# Designing an antibody against hemoglobin GlbO

The target is group 2 truncated hemoglobin GlbO.

Target sequence (its residues carry no prefix): MSQMSVEELYEHLGEDQLQRLIAAFYSRVKSDDILRPMYPADDFSGAEYRLKEFLVYRLGGPQRYLEERGHPALRMRHAPFAIDQSARDRWIELMNQAMLEVDLPTEAAEILKSFFDQMATFLINRAG

Starting antibody Fv (H: for heavy and L: for light, each chain numbered sequentially): VH: EVQLVQSGAEVKKPGASVKVSCKASGYTFTIYFMHWVRQAPGQGLEWIGGIYPGVGKTFYRRKFQGRVTMTADTSTSTVYMELSSLRSEDTAVYYCARGDSFTEFNMHYWGQGTLVTVSS VL: DVQVTQSPSSLSASVGDRVTITCRSSQSIDNGYLFNFFSWYLHKPGKAPQLLIYEVSKRASGVPDRFSGSGSGTDFTLTISSLQPEDFATYYCQQFDWDVGTFGQGTKVEIK

Structure prediction before any mutation:
Amino acid sequence: MSQMSVEELYEHLGEDQLQRLIAAFYSRVKSDDILRPMYPADDFSGAEYRLKEFLVYRLGGPQRYLEERGHPALRMRHAPFAIDQSARDRWIELMNQAMLEVDLPTEAAEILKSFFDQMATFLINRAG
Amino acid sequence: EVQLVQSGAEVKKPGASVKVSCKASGYTFTIYFMHWVRQAPGQGLEWIGGIYPGVGKTFYRRKFQGRVTMTADTSTSTVYMELSSLRSEDTAVYYCARGDSFTEFNMHYWGQGTLVTVSS
Amino acid sequence: DVQVTQSPSSLSASVGDRVTITCRSSQSIDNGYLFNFFSWYLHKPGKAPQLLIYEVSKRASGVPDRFSGSGSGTDFTLTISSLQPEDFATYYCQQFDWDVGTFGQGTKVEIK
């Protein structure tokens, strides 16, 4: 079995499928009792755009995110938000549901799940 | 295995320029931030700046602004640092170092260093 | 740019001693983070620098647990709980603000 890296996923998934994934995720965030309060009420579309552009860059696509924002600096950008284990777990739960909704290819879904697991754990900044 | 291999030692006269190369292998070159750090004889480490190789976006310490240019060649997976208007105090070992996936400021992998000597 | 002052500039200690190195940043980290981009490096003659601690207190892979980092605001500390012969080196702290990094001037640790 070929080992596809996370940096190759954009080539296989494409921009439209990544946009569909992130849209499906944010549709779930809007009604979630843990995650919704963590997002500015008037900037959901901005948050959706930024996550999509970060993923496009990180998965090997166009690097518009870097041109527009500079360093990703994920820790610093998430510092204002209290991200504990429960928030991390809910984020992963909703993202997994979004991946099922958009029916990603199995290998790509497995790679993304591992990547999201690592990223979400990395962003924990409160003991809970 | 991540490897960063730098070009060989250079000797320059004051007022000249030097261009040091750093060839990367073992990872996706365009994703990760590449730092440049130097150490003059008897001195500590000094961060110069860095580049995102895919888009060519650079960040320079103010002290070097106007004298340093960092570029990348994605076809050869090589980053370059050019320092102009050289002075004797620019004599140093120059290192490239790679950032991390989520913590781009952590320099986990380092090149072997390139000695640049500036003398009349 | 942020300035970082490191002390002491050198020290001598015996194997088994507890060693403490401090850095002070000219710029406060104002957001109450559990982390900031403050790190510690080890540098031995003839070798490239080695990352020891990142985000104030996290050990890099393969770094022994006798190394620990702490601090907040403008004051940061590297502690070696039981100095070993292989710990002879010069130690540097570094802080990144959003765009640029700044190293301390270094602490040379000599084993008696």

All structures and binding effects described here are computer predictions, not measurements.

## Mutant 1

What does H:Phe105→Gln/L:Trp98→Phe do to the starting design?

Result: It is expected to reduce affinity. H:Phe105 rests against the target's His71 and Ala73, whereas glutamine finds no lasting partner. At L:98, the smaller ring keeps Ala73 and Met76 but no longer reaches Arg77. Either loss of packing could be responsible, and the starting sequence remains the working design.

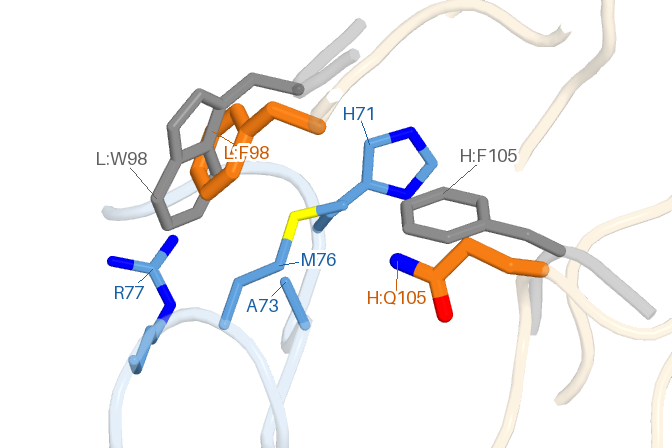
L:Trp98→Phe and H:Phe105→Gln near His71, Ala73, Met76 and Arg77, with old side chains gray, new ones orange and target residues blue. These views use one predicted model apiece and draw its polar contacts as dashes; the text counts only contacts that most of the models share.

## Mutant 2

How does H:Ser101→Phe/L:Asp99→Glu fare?

Result: This mutant is predicted to bind more tightly and becomes the working design. H:101 trades a hydrogen bond to Arg58 for packing against Phe54, Tyr57 and Arg58, though a few contacts elsewhere disappear. L:99 only grazes His71 in either form, so the new ring is the likelier contributor, but the two substitutions are not tested separately.

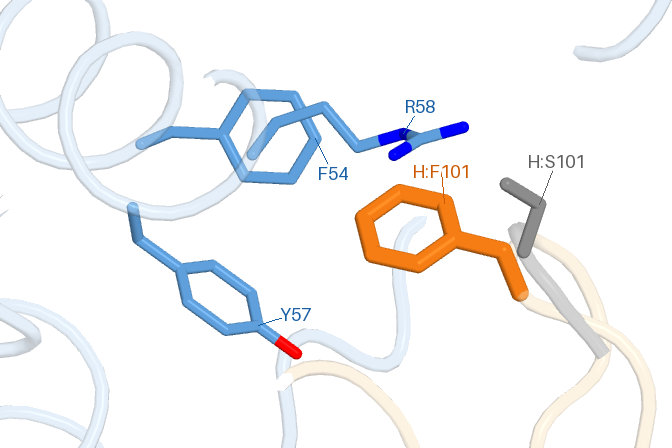
H:Ser101→Phe beside Phe54, Tyr57 and Arg58.

## Mutant 3

What happens with H:Glu104→Gln/L:Leu34→Ile/L:Trp98→Gly?

Result: The combination is expected to hurt and is dropped. H:104 loses its hydrogen bond to the Ala73 backbone, glycine at L:98 gives up packing against Met76 and Arg77, and L:34 moves from Asn125 to Arg126. The antibody also shifts on the target, perhaps because two supports go at once.

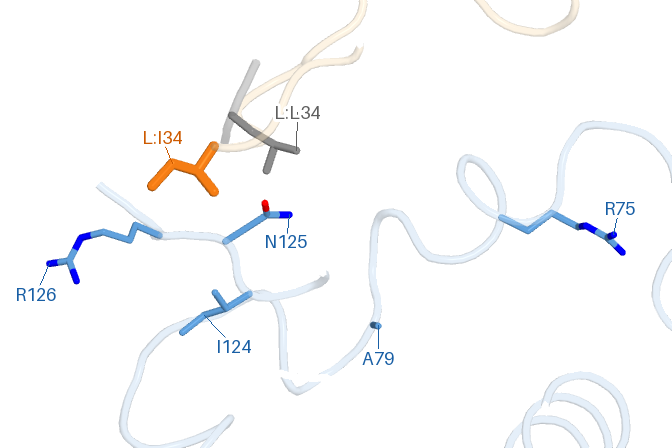
L:Leu34→Ile near Asn125 and Arg126.

## Mutant 4

What is the effect of H:Tyr52→Ile/H:Thr103→Asn/L:Trp98→Leu?

Result: It is predicted to be strongly deleterious. No reliable binding arrangement emerges, so only the old contacts offer clues. H:Tyr52 lies against Leu66, His71 and Pro72 and hydrogen-bonds to His71, a bond the isoleucine side chain cannot make. H:Thr103 on Phe122 and L:Trp98 on Met76 and Arg77 may also be missed.

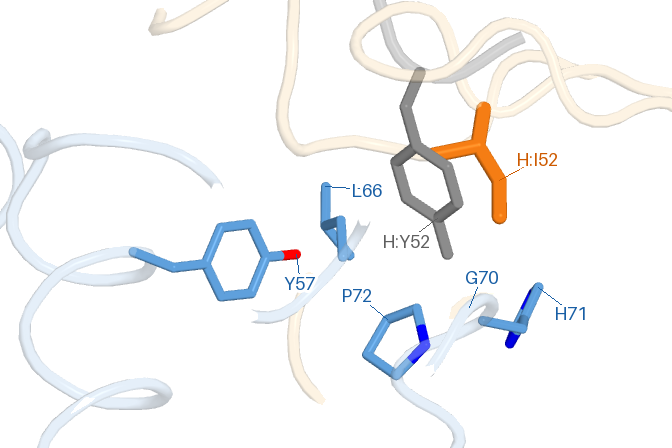
H:Tyr52→Ile among Leu66, His71 and Pro72.

## Mutant 5

How does the working design respond to H:Ile31→Trp/L:Phe35→Tyr?

Result: Affinity is expected to fall sharply, and the antibody cannot be placed with confidence. H:Ile31 normally fits against Glu7 and Tyr57, with its backbone hydrogen-bonded to Tyr57, while L:Phe35 leans on Arg75. Tryptophan may be too bulky for its site, although the added hydroxyl at L:35 could contribute.

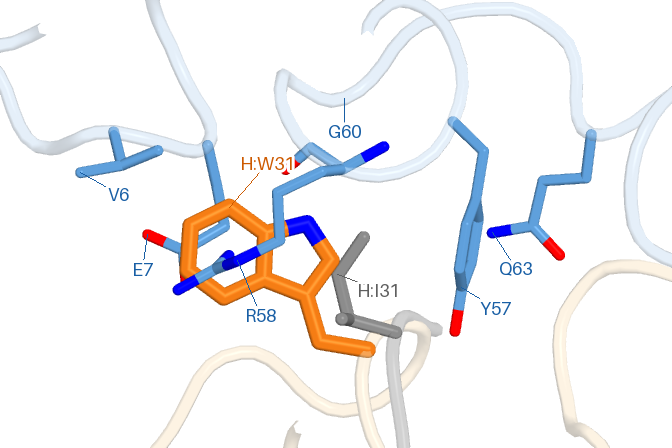
H:Ile31→Trp overlaid on the working design's pose, near Glu7, Tyr57 and Arg58.

## Mutant 6

What comes of H:Phe59→Val/L:Tyr33→Leu/L:Glu55→Asp?

Result: The mutant is predicted to bind far more weakly, with no trustworthy structure for the complex. In the working design, H:Phe59 touches His71, L:Tyr33 covers Ala79, Pro80 and Arg126, and L:Glu55 forms a salt bridge with Arg75. All three replacements are smaller and may fall short of these partners, even though aspartate keeps the charge.

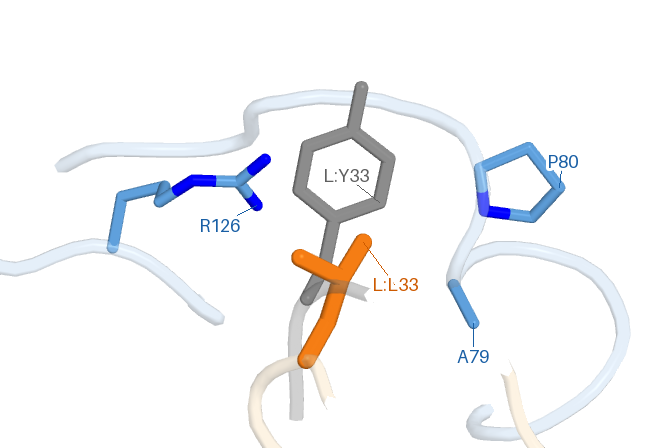
L:Tyr33→Leu superimposed on the working design's pose, beside Ala79, Pro80 and Arg126.

## Mutant 7

Does H:Phe33→Arg/H:Tyr52→Trp change the prediction?

Result: The pair is expected to hurt badly. Both original rings press against His71, and without them the antibody's position is uncertain. Arginine brings a charge into this aromatic cluster, while tryptophan is larger than tyrosine and lacks its hydroxyl. Either could spoil the fit around His71.

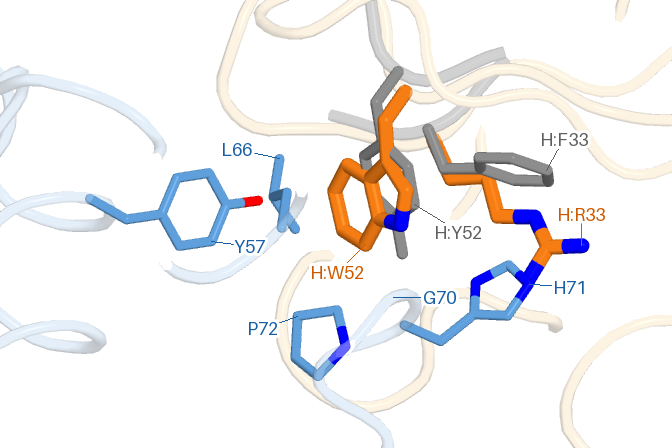
H:Tyr52→Trp and H:Phe33→Arg overlaid on the working design's pose, around Leu66, His71 and Pro72.

## Mutant 8

Where does H:Lys57→Val/H:Phe105→Pro/L:Phe35→Leu lead?

Result: A large reduction in affinity is expected. Valine cannot reproduce the hydrogen bonds from H:Lys57 to the Leu66 and Glu67 backbone. H:105 lets go of His71 and Ala73, and L:35 of Arg75. H:Glu104 also switches its hydrogen bond from Ala73 to His71, possibly because the neighboring proline reshapes the loop.

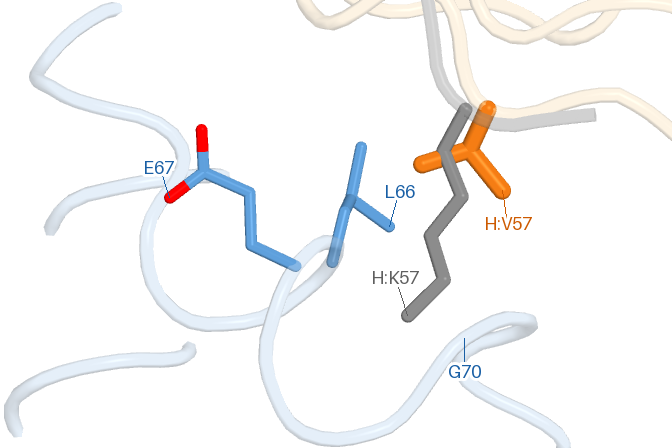
H:Lys57→Val beside Leu66, Glu67 and Gly70.

## Mutant 9

What about H:Gly54→Thr/H:Phe102→Asn?

Result: These substitutions are predicted to be highly deleterious and yield no dependable pose. H:Phe102 occupies a hydrophobic patch of Leu74, Phe115, Met119 and Phe122, which probably suits small, polar asparagine poorly. H:Gly54 only brushes Gln63, but a branched residue there might strain its loop.

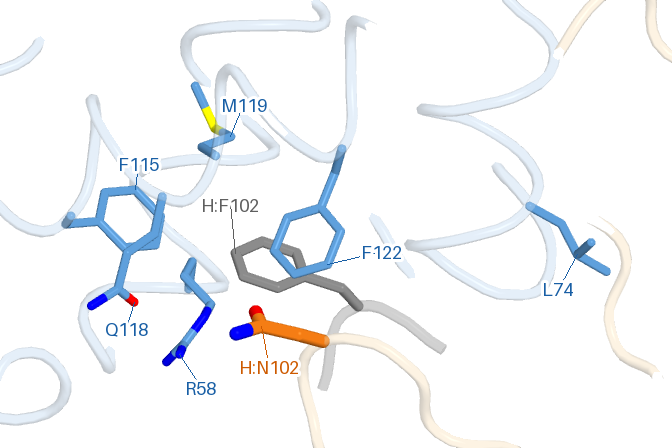
H:Phe102→Asn with Leu74, Phe115, Met119 and Phe122.

## Mutant 10

What is the effect of H:Val55→Ile/L:Trp98→Glu?

Result: The pair is expected to enhance affinity, and both substitutions join the working design. Isoleucine meets the same Gln63, Leu66 and Glu67 as valine, perhaps filling the space better. L:Glu98 retains Met76 but loses Arg77, so no salt bridge to that arginine explains the gain. Nearby, the L:Glu99 backbone gains a hydrogen bond to His71, while H:Phe105 loses touch with Ala73. Neither substitution can be credited alone.

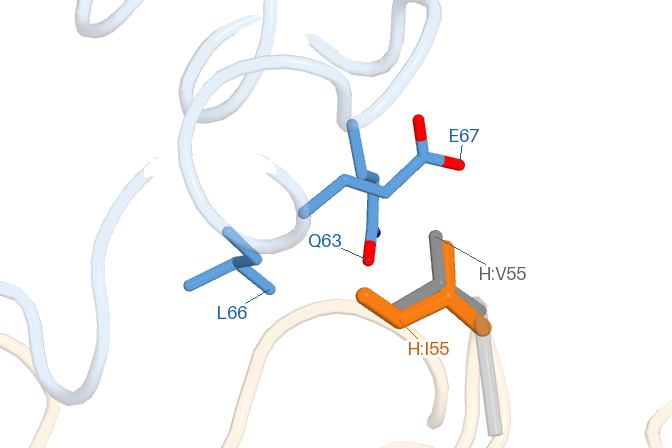
H:Val55→Ile against Gln63, Leu66 and Glu67.

## Mutant 11

How does H:Ile31→Arg/H:Phe105→Pro compare with the working design?

Result: It is predicted to bind much more weakly. Arginine hydrogen-bonds to the backbone of Tyr57, Gly60 and Gly61 but abandons isoleucine's packing against Glu7 and Tyr57. Proline again removes the contact between H:105 and His71. The antibody shifts and loses contacts with Glu7, Met76 and Ala79 elsewhere, losses that the new hydrogen bonds apparently cannot offset.

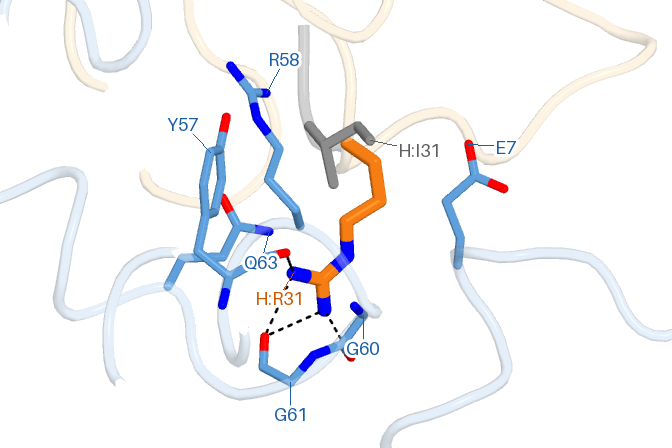
H:Ile31→Arg near Glu7, Tyr57, Gly60, Gly61 and Gln63.

## Mutant 12

What follows from H:Ile31→Asn/L:Lys58→Ala?

Result: This pair is expected to hurt considerably. H:Asn31 makes hydrogen bonds to Arg58 and Gln63 in place of isoleucine's contacts with Glu7 and Tyr57. Alanine at L:58 removes a positive charge near Arg75, which should in principle ease repulsion. That makes H:31 the likelier cause, though the pairing leaves it unproven.

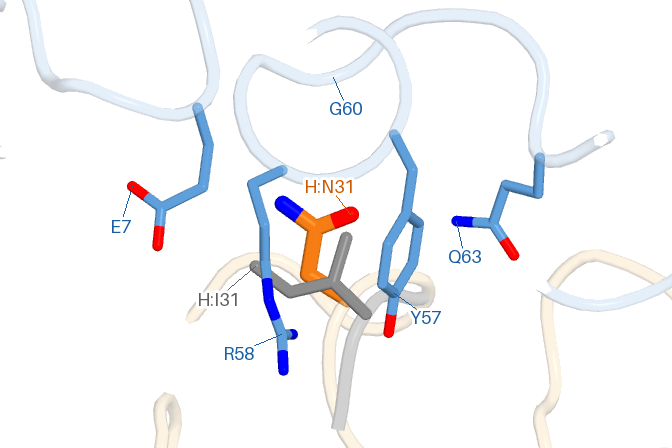
H:Ile31→Asn among Glu7, Tyr57, Arg58 and Gln63.

## Mutant 13

How does H:Lys57→Val/H:Glu104→Ser fare?

Result: Much weaker binding is predicted. Two hydrogen bonds to the target's backbone vanish, from H:57 to Leu66 and from H:104 to Ala73. Valine settles against Arg69 instead, and serine merely skims His71 and Pro72. Both side chains seem too short for their former roles, and the light chain also loses packing at Arg75, Met76 and Ala79.

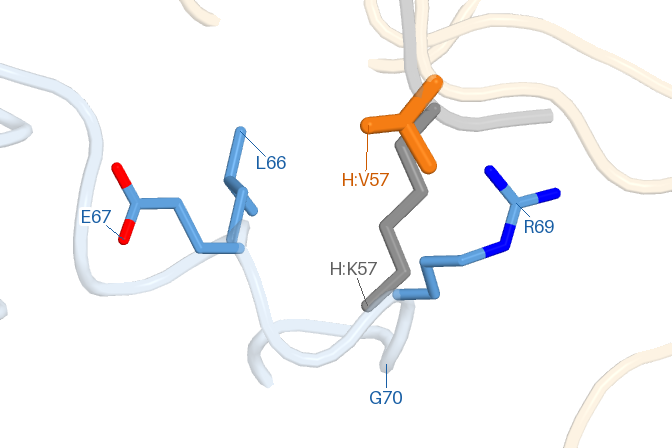
H:Lys57→Val near Leu66, Glu67 and Arg69.

## Mutant 14

What happens with H:Lys57→Arg/H:Phe101→Glu/L:Leu34→Asn?

Result: The trio is predicted to be beneficial and is carried forward. H:Arg57 hydrogen-bonds to the backbone of both Leu66 and Glu67, where lysine was reaching only Leu66. H:Glu101 gives up Phe54 and Tyr57 but forms a salt bridge with Arg58. L:Asn34 makes no persistent contact, much as leucine hardly reached Asn125, while neighboring L:Phe35 gains Met76 and Ala79. The new polar links plausibly outweigh the lost ring, but each substitution's share is unknown.

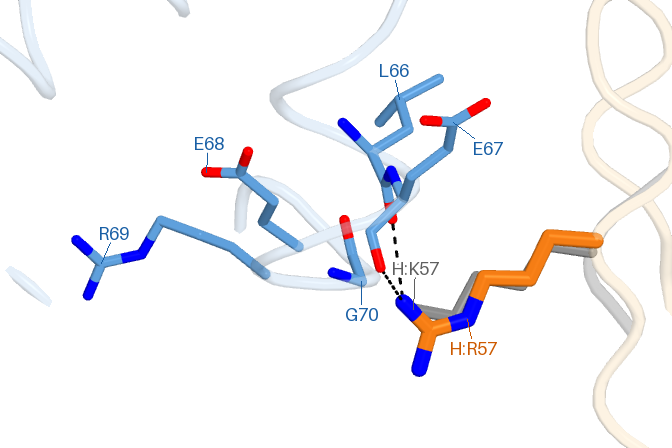
H:Lys57→Arg alongside Leu66, Glu67 and Gly70.

## Mutant 15

What does H:Tyr52→His/H:Phe59→Leu/L:Glu99→His do?

Result: It is expected to reduce affinity greatly, and no convincing complex is obtained. All three original residues engage His71: H:Tyr52 by packing and a hydrogen bond, H:Phe59 by packing, and L:Glu99 through its backbone. Changing them together probably disrupts the site that holds this histidine.

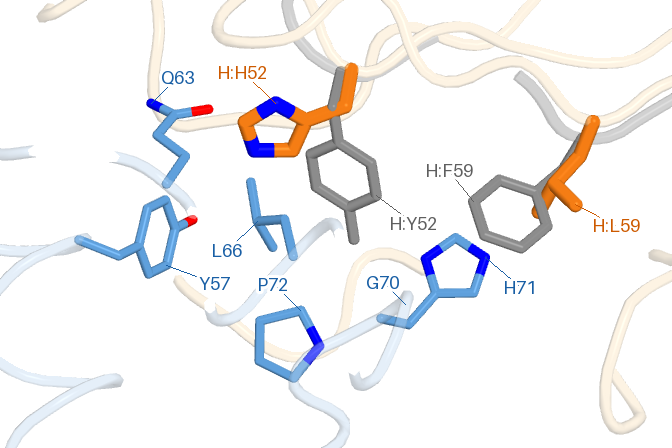
H:Tyr52→His and H:Phe59→Leu overlaid on the working design's pose, near Leu66, Gly70, His71 and Pro72.

## Mutant 16

How does the working design respond to H:Glu104→Ile/L:Glu99→Thr?

Result: The change is predicted to be strongly deleterious. Isoleucine still lies against His71 but cannot hydrogen-bond to the Ala73 backbone, whereas L:Thr99 preserves its own backbone bond to His71. Elsewhere, H:Ile55 loses Glu67 and H:Phe102 exchanges Leu74 for Gln118. The missing Ala73 bond is a plausible cause, since glutamine and serine at H:104 also lose it.

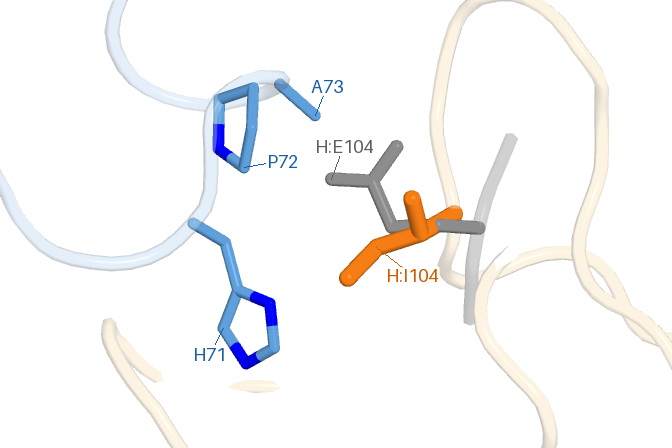
H:Glu104→Ile beside His71, Pro72 and Ala73.

## The final design

Mutant 14 is the best overall and is predicted to bind far more tightly than the start, with a confidently modelled interface. It differs from the start by H:Val55→Ile/H:Lys57→Arg/H:Ser101→Glu/L:Leu34→Asn/L:Trp98→Glu/L:Asp99→Glu.

Final sequence: VH: EVQLVQSGAEVKKPGASVKVSCKASGYTFTIYFMHWVRQAPGQGLEWIGGIYPGIGRTFYRRKFQGRVTMTADTSTSTVYMELSSLRSEDTAVYYCARGDEFTEFNMHYWGQGTLVTVSS VL: DVQVTQSPSSLSASVGDRVTITCRSSQSIDNGYNFNFFSWYLHKPGKAPQLLIYEVSKRASGVPDRFSGSGSGTDFTLTISSLQPEDFATYYCQQFDEEVGTFGQGTKVEIK

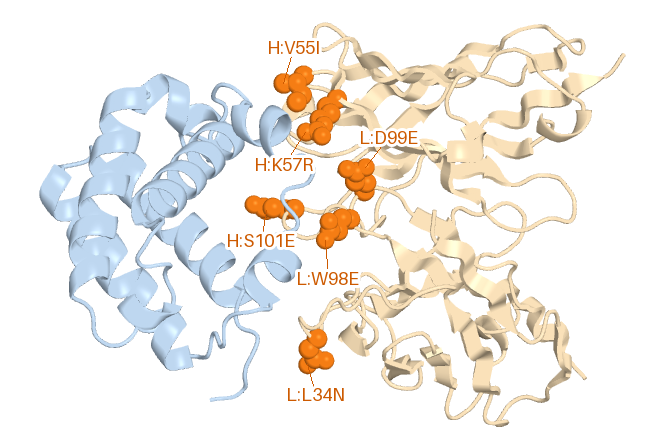
The final complex, with the target pale blue, the antibody pale orange and side chains that differ from the start as orange spheres.

## What GlbO wants from a binder

Every mutant combines substitutions, so preferences at single positions are inferences.

The predictions favor aromatic rings around the target's His71, supplied by H:Phe33, H:Tyr52, H:Phe59 and H:Phe105. They also favor long polar side chains that reach the nearby target backbone: glutamate at H:104 for Ala73, and arginine or lysine at H:57 for Leu66 and Glu67.

Hydrophobic packing is preferred at H:Ile31 against Tyr57, H:Ile55 against Leu66, and H:Phe102 on the Leu74, Phe115, Met119 and Phe122 patch. The rings of L:Tyr33, L:Phe35 and L:Phe37 cover the surface around Met76 and Ala79. Glutamates at H:101 and L:55 pair with Arg58 and Arg75, respectively. There is some latitude at H:101, where phenylalanine also features in a predicted gain, and at L:34 and L:98, which accept polar residues.

The predictions argue against altering the rings around His71, shortening H:57 or H:104, making H:102 polar, or putting bulky or polar residues at H:31, even when they offer new hydrogen bonds.